# Refining a nanobody against an AbiEii/AbiGii family toxin

The starting design was a 120-residue nanobody (VHH) modelled on a largely helical surface of its target, a nucleotidyl transferase AbiEii/AbiGii toxin family protein from Sphingomonadales. None of these binders was made or assayed; their structures and binding effects alike were computed.

Target sequence: MTEVPTLAVARTFWEKVTILHALHHNGKLREGMSRHYYDVLMLDQAGITNEAMGRIDLLEQVVHNKSLMFADRSASYDTAVVGTLRLSPDGATWEKLERDYGAMSEMFMAAPPKFEALMKGLAAIEGTINGR

Starting nanobody: QVQLQESGGGLVQPGGSLRLSCAASGLTFIIALMSWYRQAPGKERELVATTLLGFPFTQYADSVKGRFTISRDNAKNTVSLQMNSLKPEDTAVYYCNLYPLGSESGEDYWGQGTQVTVSS

The two are predicted to dock like this:
């Protein structure tokens, strides 16, 4: 049972990271999706990035499944690999994400980081994942 | 539906100890942050301690480090907060919170709160 929680947590991390990657490339931000950015930061603070980096096979499985299910070239699943993952939004999406995060943090998060700190944390995680 | 029930609050003298418990029921996900928050009258709710269900992770507010310990009992789906060396400024209503981290984002869940009063 201990292995099951560890495996599930690493898979969840990669599922969230690939959402952020897709959003970087296609900007298709829907209401409430800023929560995925917060969730990745919380998982990283819990040490899950290291666990997930030991299971890159799970990233490959997640990307494979999403590519088959969604056939969305704008998500850039071909680049959703270690080395080219993107966790930060591109500039065109930044303001939309900040507004969504403001609304989400007021409603659902009990002590959220400021948006700047969230983005800084995600940039650091991106660097770790991509070997920078 | 997830429900959280706190217990263990009470009146204690400065320097004393209390142990809070939070029992979770209706839990179908094993990936969640469980946290203790506290709120004194007229103040904002503040994070006290956090753990990740199913994974060895803990964080504490600076004001409680070394005095408080969060722990969990996997068999009972219970998270506890051992509070030692209590000070009057620890007086607050203490809340248990569960924040799911699964692939489907949902709202977090709160208990009803348990009063902790530290006074001479």
């Amino acid at each position: 049972m201990t292995e099951v929680p560890t495996l599930a947590v690493a898979r969840t991390f990669w599922e969230k990271v690939t959402i952020l990657h897709a959003l970087h490339h296609n900007g298709k931000l829907r209401e409430g999706m800023s929560r995925h950015y917060y969730d990745v930061l919380m998982l990283d603070q819990a040490g899950i990035t290291n666990e997930a980096m030991g299971r890159i096979d799970l990233l490959e499985q997640v990307v494979h499944n999403k590519s088959l299910m969604f056939a969305d070239r704008s998500a850039s699943y071909d680049t959703a690999v270690v080395g080219t993952l993107r966790l930060s939004p591109d500039g065109a999406t930044w303001e939309k994400l900040e507004r969504d995060y403001g609304a989400m943090s007021e409603m659902f998060m009990a002590a959220p980081p400021k948006f700047e700190a969230l983005m800084k944390g995600l940039a650091a995680i991106e660097g770790t994942i991509n070997g920078r | 539906q997830v429900q959280l029930q706190e217990s263990g609050g009470g009146l204690v003298q400065p320097g004393g100890s209390l142990r809070l418990s939070c029992a979770a029921s209706g839990l179908t996900f094993i990936i969640a942050l469980m946290s203790w928050y506290r709120q004194a009258p007229g103040k904002e709710r503040e994070l006290v301690a956090t753990t990740l269900l199913g994974f060895p992770f803990t964080q504490y507010a600076d004001s409680v480090k070394g005095r408080f310990t969060i722990s969990r009992d996997n068999a009972k789906n219970t998270v506890s907060l051992q509070m030692n060396s209590l000070k009057p400024e620890d007086t607050a209503v203490y809340y248990c919170n569960l924040y799911p981290l699964g692939s489907e984002s949902g709202e977090d869940y709160w208990g009803q709160g348990t009063q902790v009063t530290v006074s001479s």

Residues are numbered sequentially along each chain, not by an antibody scheme. In the nanobody's CDR1, Ile31 lay against target Ala8 and Val9, and Leu33 against target Met42. Its CDR2 residues Leu52, Phe55 and Phe57 covered target Gln45, Ala46, Ile48 and Glu51. In CDR3, Tyr99 hydrogen-bonded to target Arg35 and Asp39, Leu101 met target Asp39 and Leu43, and Asp108 rested on target Phe108. Framework residues Tyr37 and Trp110 touched target Ala110.

Every mutation was made in the nanobody, and each mutant was built from and compared with the incumbent, the best design so far.

## 1. Asp108 to Asn

Relative to the starting design, Asp108 to Asn made the predicted interaction stronger. The asparagine still rested on target Phe108 and added a hydrogen bond to its backbone. An amide can donate a hydrogen bond where a carboxylate cannot, which may explain the gain. This mutant became the incumbent.

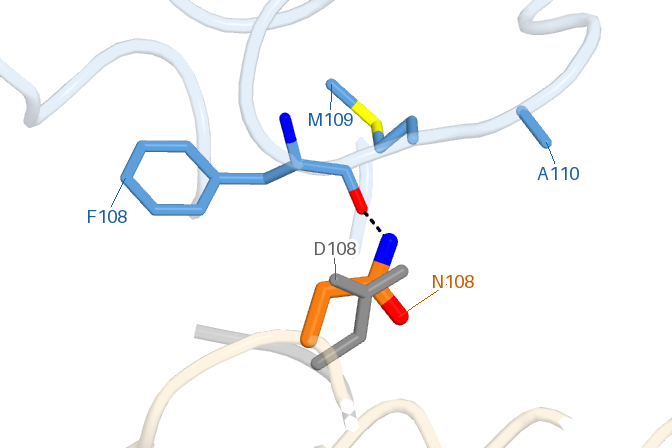
Asp108 to Asn beside target Phe108, Met109 and Ala110, with the old side chain gray, the new one orange and target residues blue. In every panel, a dashed line is a polar contact in that particular model; the description keeps to bonds found in a majority of the models.

## 2. Phe55 to Met and Tyr99 to Lys

Phe55 to Met with Tyr99 to Lys was predicted to impair binding severely. The mutant could not be placed reliably, so its contacts were unknown. Lysine lacks the ring that Tyr99 laid against target Tyr38 and might be repelled by target Arg35, although the loss of the Phe55 ring could also have contributed. Neither mutation was kept.

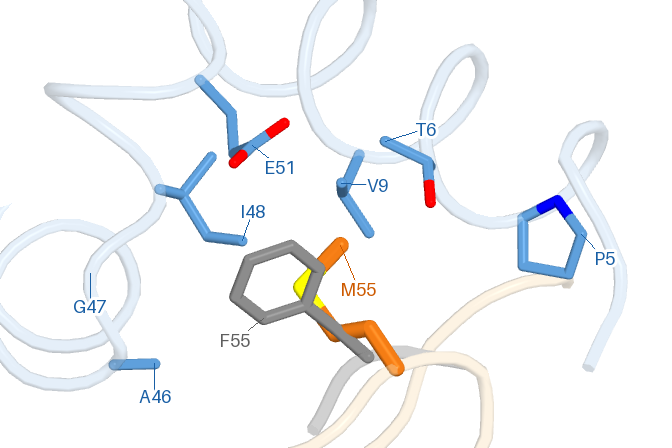
Phe55 to Met, overlaid on the earlier design's pose, near target Val9, Ile48 and Glu51.

## 3. Leu33 to Glu

Computed binding by the Leu33 to Glu mutant trailed far behind that of the incumbent. Leucine had sat against target Met42, whereas glutamate yielded no dependable model of the complex. Burying a charge beside methionine would probably cost hydration and return little. Leucine stayed.

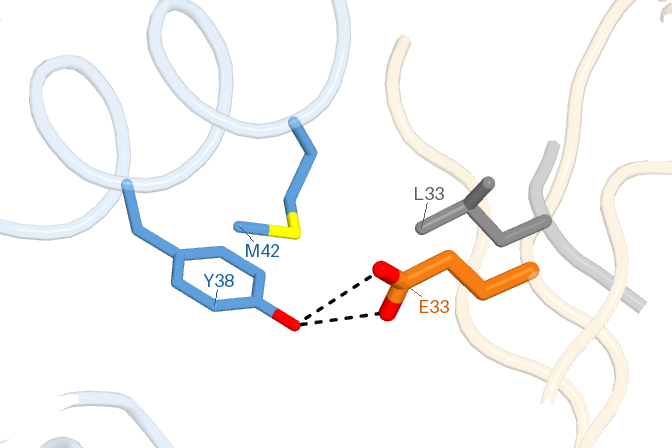
Leu33 to Glu beside target Tyr38 and Met42.

## 4. Ile31 to Glu and Gly54 to Ala

Ile31 to Glu with Gly54 to Ala decreased the predicted affinity. Glutamate kept isoleucine's contact with target Val9 but lost Ala8. Gly54 had brushed target Pro5 and Val9, and alanine brushed only Pro5. A charged residue at 31 may suit this nonpolar patch poorly, but the two effects could not be separated. Both mutations were discarded.

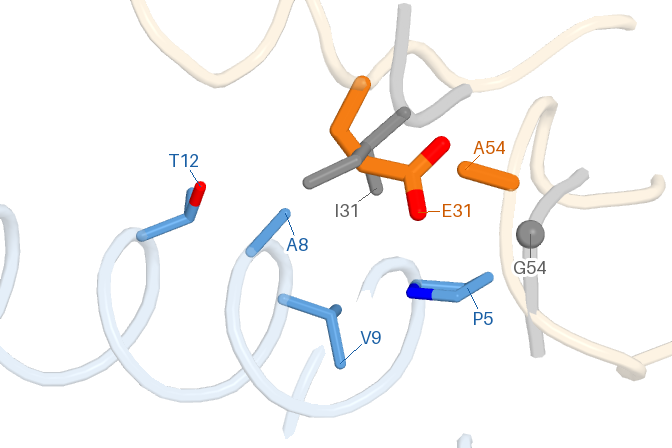
Ile31 to Glu and Gly54 to Ala near target Pro5, Ala8 and Val9.

## 5. Phe57 to Tyr

Phe57 to Tyr made the modelled interaction neither stronger nor weaker. Either ring lay against target Gln45 and Ala46, and the added hydroxyl found no hydrogen-bonding partner on the target. The incumbent kept phenylalanine.

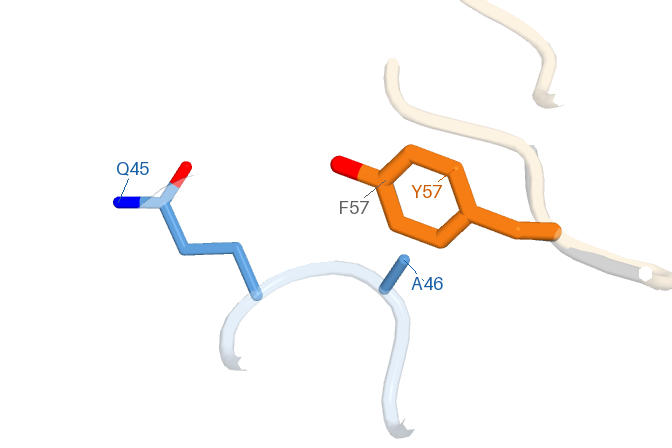
Phe57 to Tyr beside target Gln45 and Ala46.

## 6. Ile30 to Glu and Gly102 to Asp

Ile30 to Glu with Gly102 to Asp was expected to improve binding, and both were carried forward. The contacts offered little explanation. Glu30 grazed target Ala8 where isoleucine had made no lasting contact, and Asp102 gave up glycine's faint contacts with target Thr12 and Lys16. Longer-range electrostatic attraction was a possible cause, but neither mutation could be credited individually.

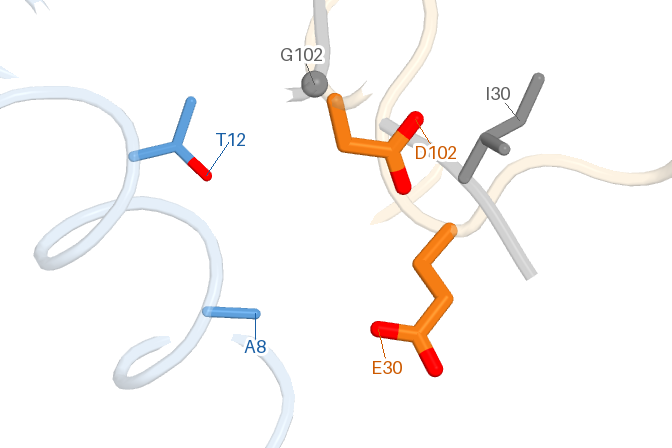
Ile30 to Glu and Gly102 to Asp with target Ala8 and Thr12.

## 7. Glu30 to Tyr and Phe55 to Ile

With Glu30 to Tyr and Phe55 to Ile, predicted binding fell short of the incumbent's. Tyr30 skimmed target Val4 instead of Ala8. Ile55 retained target Val9 and Ile48 but lost Glu51, and the nanobody's Ile31 slipped off target Ala8. Either the reduced packing or the removal of a negative charge might have been responsible. The pair was dropped.

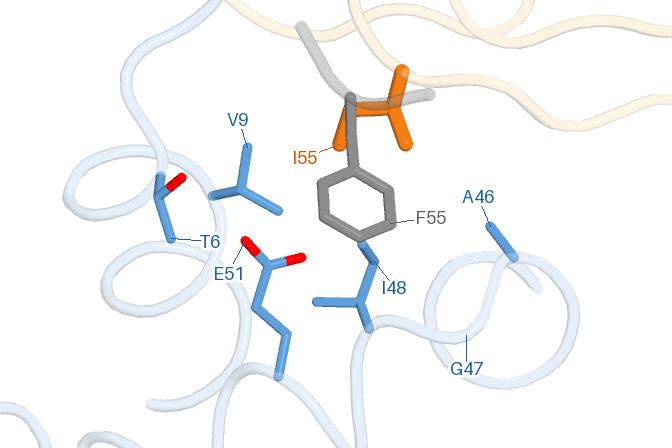
Phe55 to Ile among target Val9, Ile48 and Glu51.

## 8. Asn108 to Asp

The reversion of Asn108 to Asp decreased the computed affinity. In this incumbent, asparagine only lightly touched target Phe108 and Met109, and aspartate grazed just Phe108. Such faint contacts explained little, but the result agreed with mutant 1 in favoring a neutral amide beside this target loop. Asparagine remained.

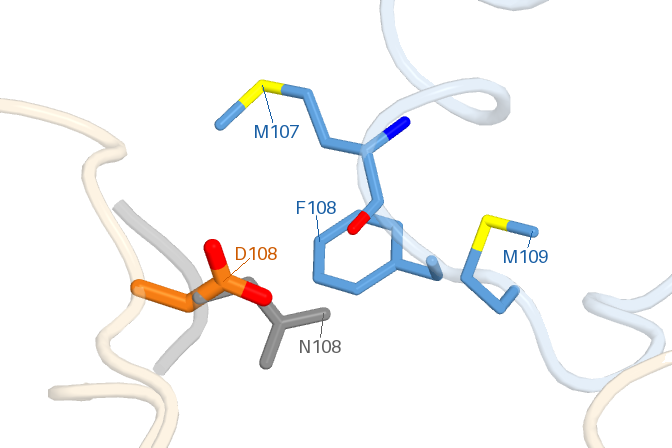
Asn108 to Asp beside target Met107, Phe108 and Met109.

## 9. Tyr99 to Glu and Leu101 to Tyr

Tyr99 to Glu with Leu101 to Tyr made the predicted interaction much weaker, and no trustworthy binding geometry emerged. Both original side chains had pressed against target Asp39, with Tyr99 also hydrogen-bonding to it. Glutamate could repel that aspartate, while a bulkier residue at 101 could crowd target Leu43. The incumbent stood.

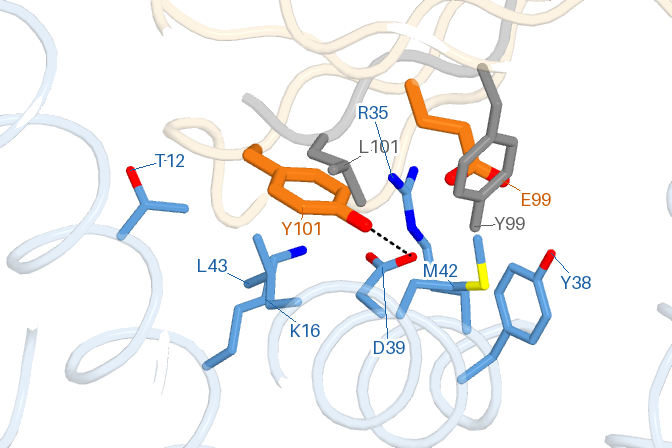
Tyr99 to Glu and Leu101 to Tyr near target Arg35, Tyr38, Asp39 and Leu43.

## 10. Glu104 to Asp

Glu104 to Asp made no appreciable difference to predicted binding. Glutamate had only glanced off target Arg35, and the shorter aspartate made no persistent contact. With the charge conserved, little appeared to be at stake. The mutation was not adopted.

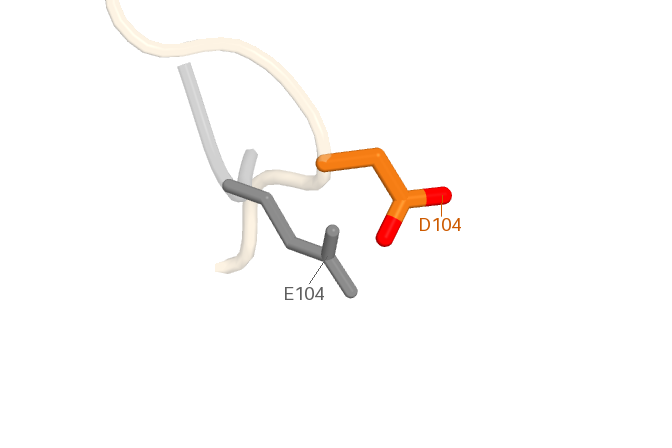
Glu104 to Asp, with no target residue close enough to be drawn.

## 11. Ile31 to Val and Leu33 to Phe

With Ile31 to Val and Leu33 to Phe, modelled binding surpassed that of the incumbent. The smaller valine preserved the contacts with target Ala8 and Val9. Phenylalanine kept target Met42 and reached Ala46 and Met109 as well. Elsewhere in the nanobody, Tyr37 gained a hydrogen bond to the backbone of target Ala110, while Phe55 lost target Val9.

The larger ring plausibly filled a hydrophobic space between the target's helix and loop, although neither mutation was tested alone. The double mutant became the incumbent.

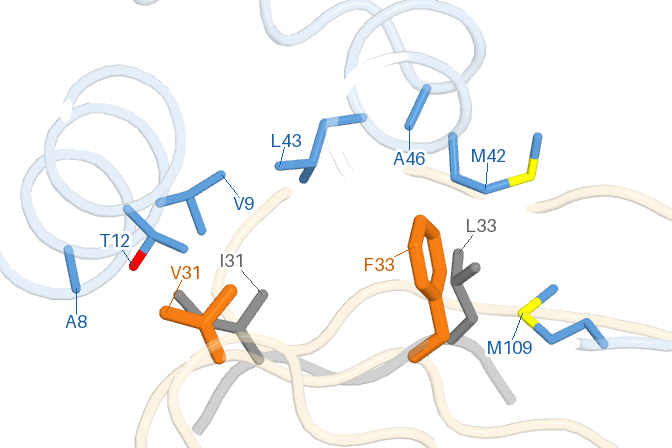
Ile31 to Val and Leu33 to Phe with target Ala8, Val9, Met42, Ala46 and Met109.

## 12. Ser105 to Thr

Ser105 to Thr left the expected affinity essentially unaltered. Serine had no stable contact, and threonine merely brushed target Arg35 and Met107, apparently too lightly for its extra methyl group to matter. Serine was retained.

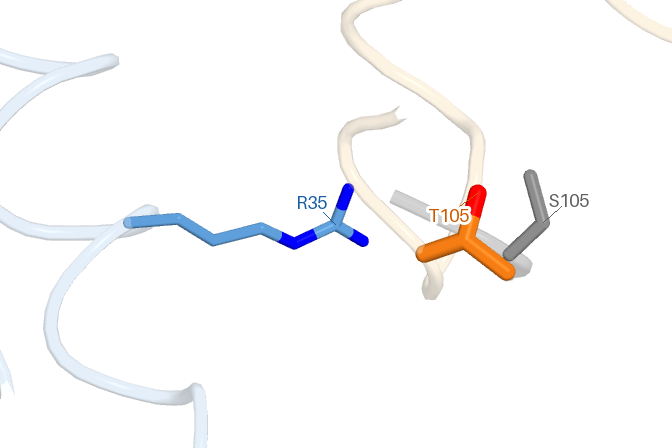
Ser105 to Thr near target Arg35.

## 13. Glu104 to Asp and Ser105 to Thr

Combining Glu104 to Asp with Ser105 to Thr made the computed interaction neither stronger nor weaker. Neither position engaged the target consistently before or after, in keeping with the neutral single mutants. The incumbent was unchanged.

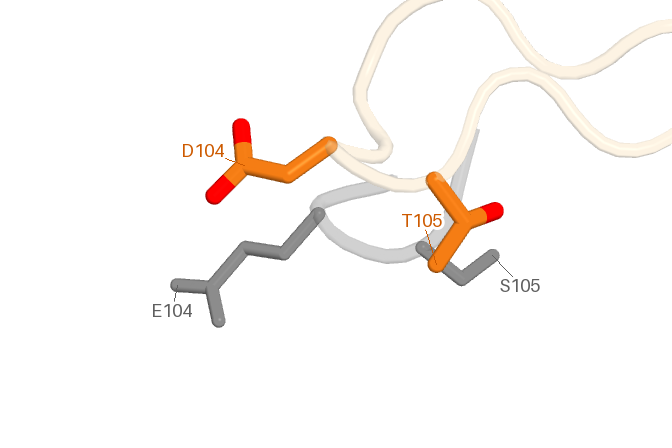
Glu104 to Asp and Ser105 to Thr, with no target residue near enough to show.

## 14. Glu104 to Asp and Gly106 to Ser

Glu104 to Asp with Gly106 to Ser was predicted to make little difference to binding. Position 104 stayed clear of the target. The backbone of Gly106 had hydrogen-bonded to target Arg35, and serine exchanged that bond for light contacts with target Arg35, Met104 and Met107. Perhaps these compensated, or the bond was worth little. Neither mutation was kept.

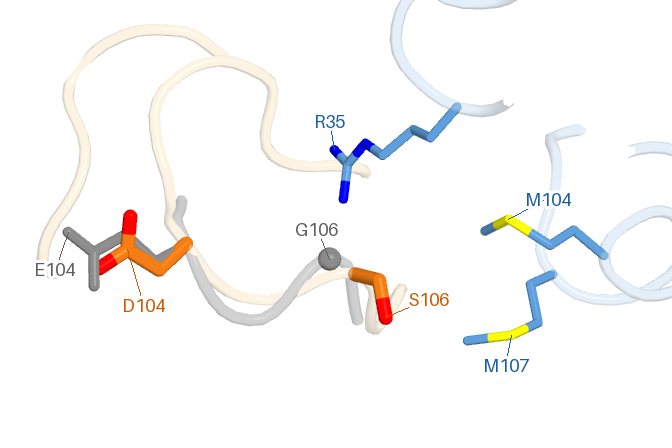
Glu104 to Asp and Gly106 to Ser with target Arg35, Met104 and Met107.

## 15. Phe55 to Ser and Ser105 to Thr

With Phe55 to Ser and Ser105 to Thr, predicted binding resembled that of the incumbent, which was retained. Ser55 met target Pro5 instead of Ile48 and Glu51, and position 105 remained out of contact. Meanwhile, nanobody Val31, Leu52 and Pro56 gained contacts with target Thr12, Leu43 and Val4, respectively. This resettling may have offset the loss of the aromatic ring.

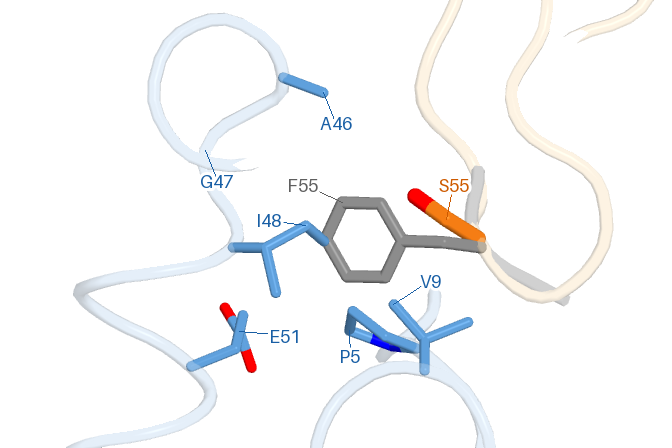
Phe55 to Ser near target Pro5, Ile48 and Glu51.

## 16. Gly54 to Pro and Tyr99 to Thr

Gly54 to Pro with Tyr99 to Thr sharply decreased the modelled affinity. Proline lay against target Pro5 but lost glycine's backbone hydrogen bond to the backbone of target Thr6. Threonine scarcely reached target Arg35, forfeiting tyrosine's hydrogen bonds to Arg35 and Asp39 and its packing against them, Tyr38 and Met109.

The nanobody's Phe33 also lost target Met109, and its Tyr37 lost the bond to target Ala110. New nonpolar contacts by nanobody Leu52 and Phe55 evidently could not make up the difference. Either mutation could have done the damage, and both were rejected.

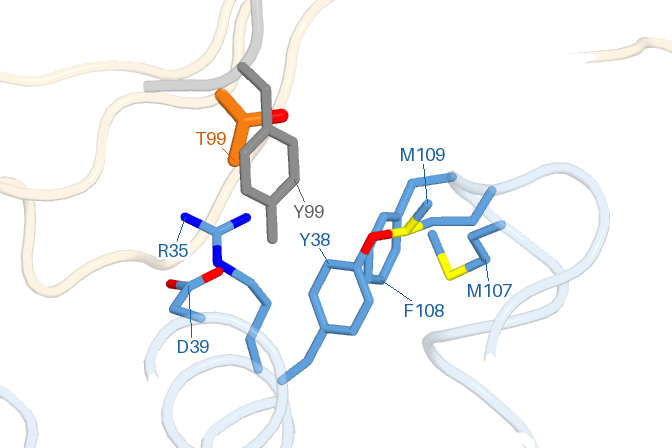
Tyr99 to Thr among target Arg35, Tyr38, Asp39 and Met109.

## 17. Phe33 to Pro and Gly54 to Glu

Relative to the incumbent, Phe33 to Pro with Gly54 to Glu made the predicted interaction far weaker. Proline kept target Met109 but lost Met42 and Ala46. Glutamate lay against target Pro5 and Val9 without glycine's backbone bond to target Thr6. A vacated hydrophobic space, a distorted backbone and a charge on a nonpolar surface were all plausible causes. Neither mutation was carried forward.

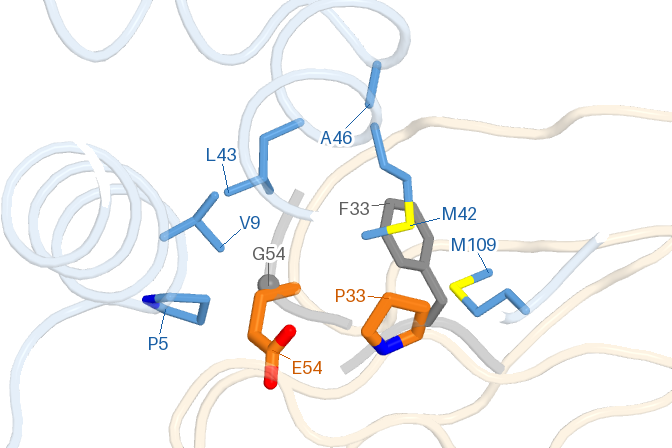
Phe33 to Pro and Gly54 to Glu with target Pro5, Val9, Met42, Ala46 and Met109.

## The final design and what the target favors

Mutant 11 was the best design overall, with a confidently modelled interface and predicted binding far better than at the start. It carried Ile30 to Glu, Ile31 to Val, Leu33 to Phe, Gly102 to Asp and Asp108 to Asn.

Final nanobody: QVQLQESGGGLVQPGGSLRLSCAASGLTFEVAFMSWYRQAPGKERELVATTLLGFPFTQYADSVKGRFTISRDNAKNTVSLQMNSLKPEDTAVYYCNLYPLDSESGENYWGQGTQVTVSS

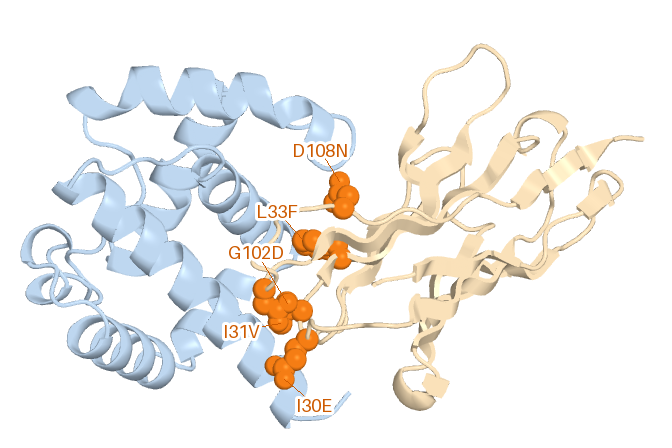
The whole final complex, with the target pale blue, the nanobody pale orange and side chains that differ from the start as orange spheres.

The predictions favored a hydrophobic residue at nanobody position 33, where phenylalanine spanned target Met42, Ala46 and Met109, together with a compact nonpolar residue at 31 against target Ala8 and Val9. They also favored keeping Tyr99, which combined ring packing with hydrogen bonds to target Arg35 and Asp39, and Gly54, whose backbone paired with that of target Thr6. Every mutant replacing either fared worse, although each carried a second mutation.

At nanobody position 108, asparagine was preferred to aspartate, and in the final model it bonded to the backbone of target Met107. Nanobody Tyr37, Leu52 and Leu101 supplied supporting contacts, and the CDR3 backbone bonded to target Lys16 and Arg35. Acidic residues at 30 and 102 helped as a pair, for unclear reasons. Positions 57 and 104 to 106 tolerated conservative changes without benefit, and position 55 did not strictly need a ring.

On these predictions, the clearest things to avoid were acidic side chains at 33 and 108. More tentatively, they argued against glutamate at 31, proline at 33, and giving up either Gly54 or Tyr99.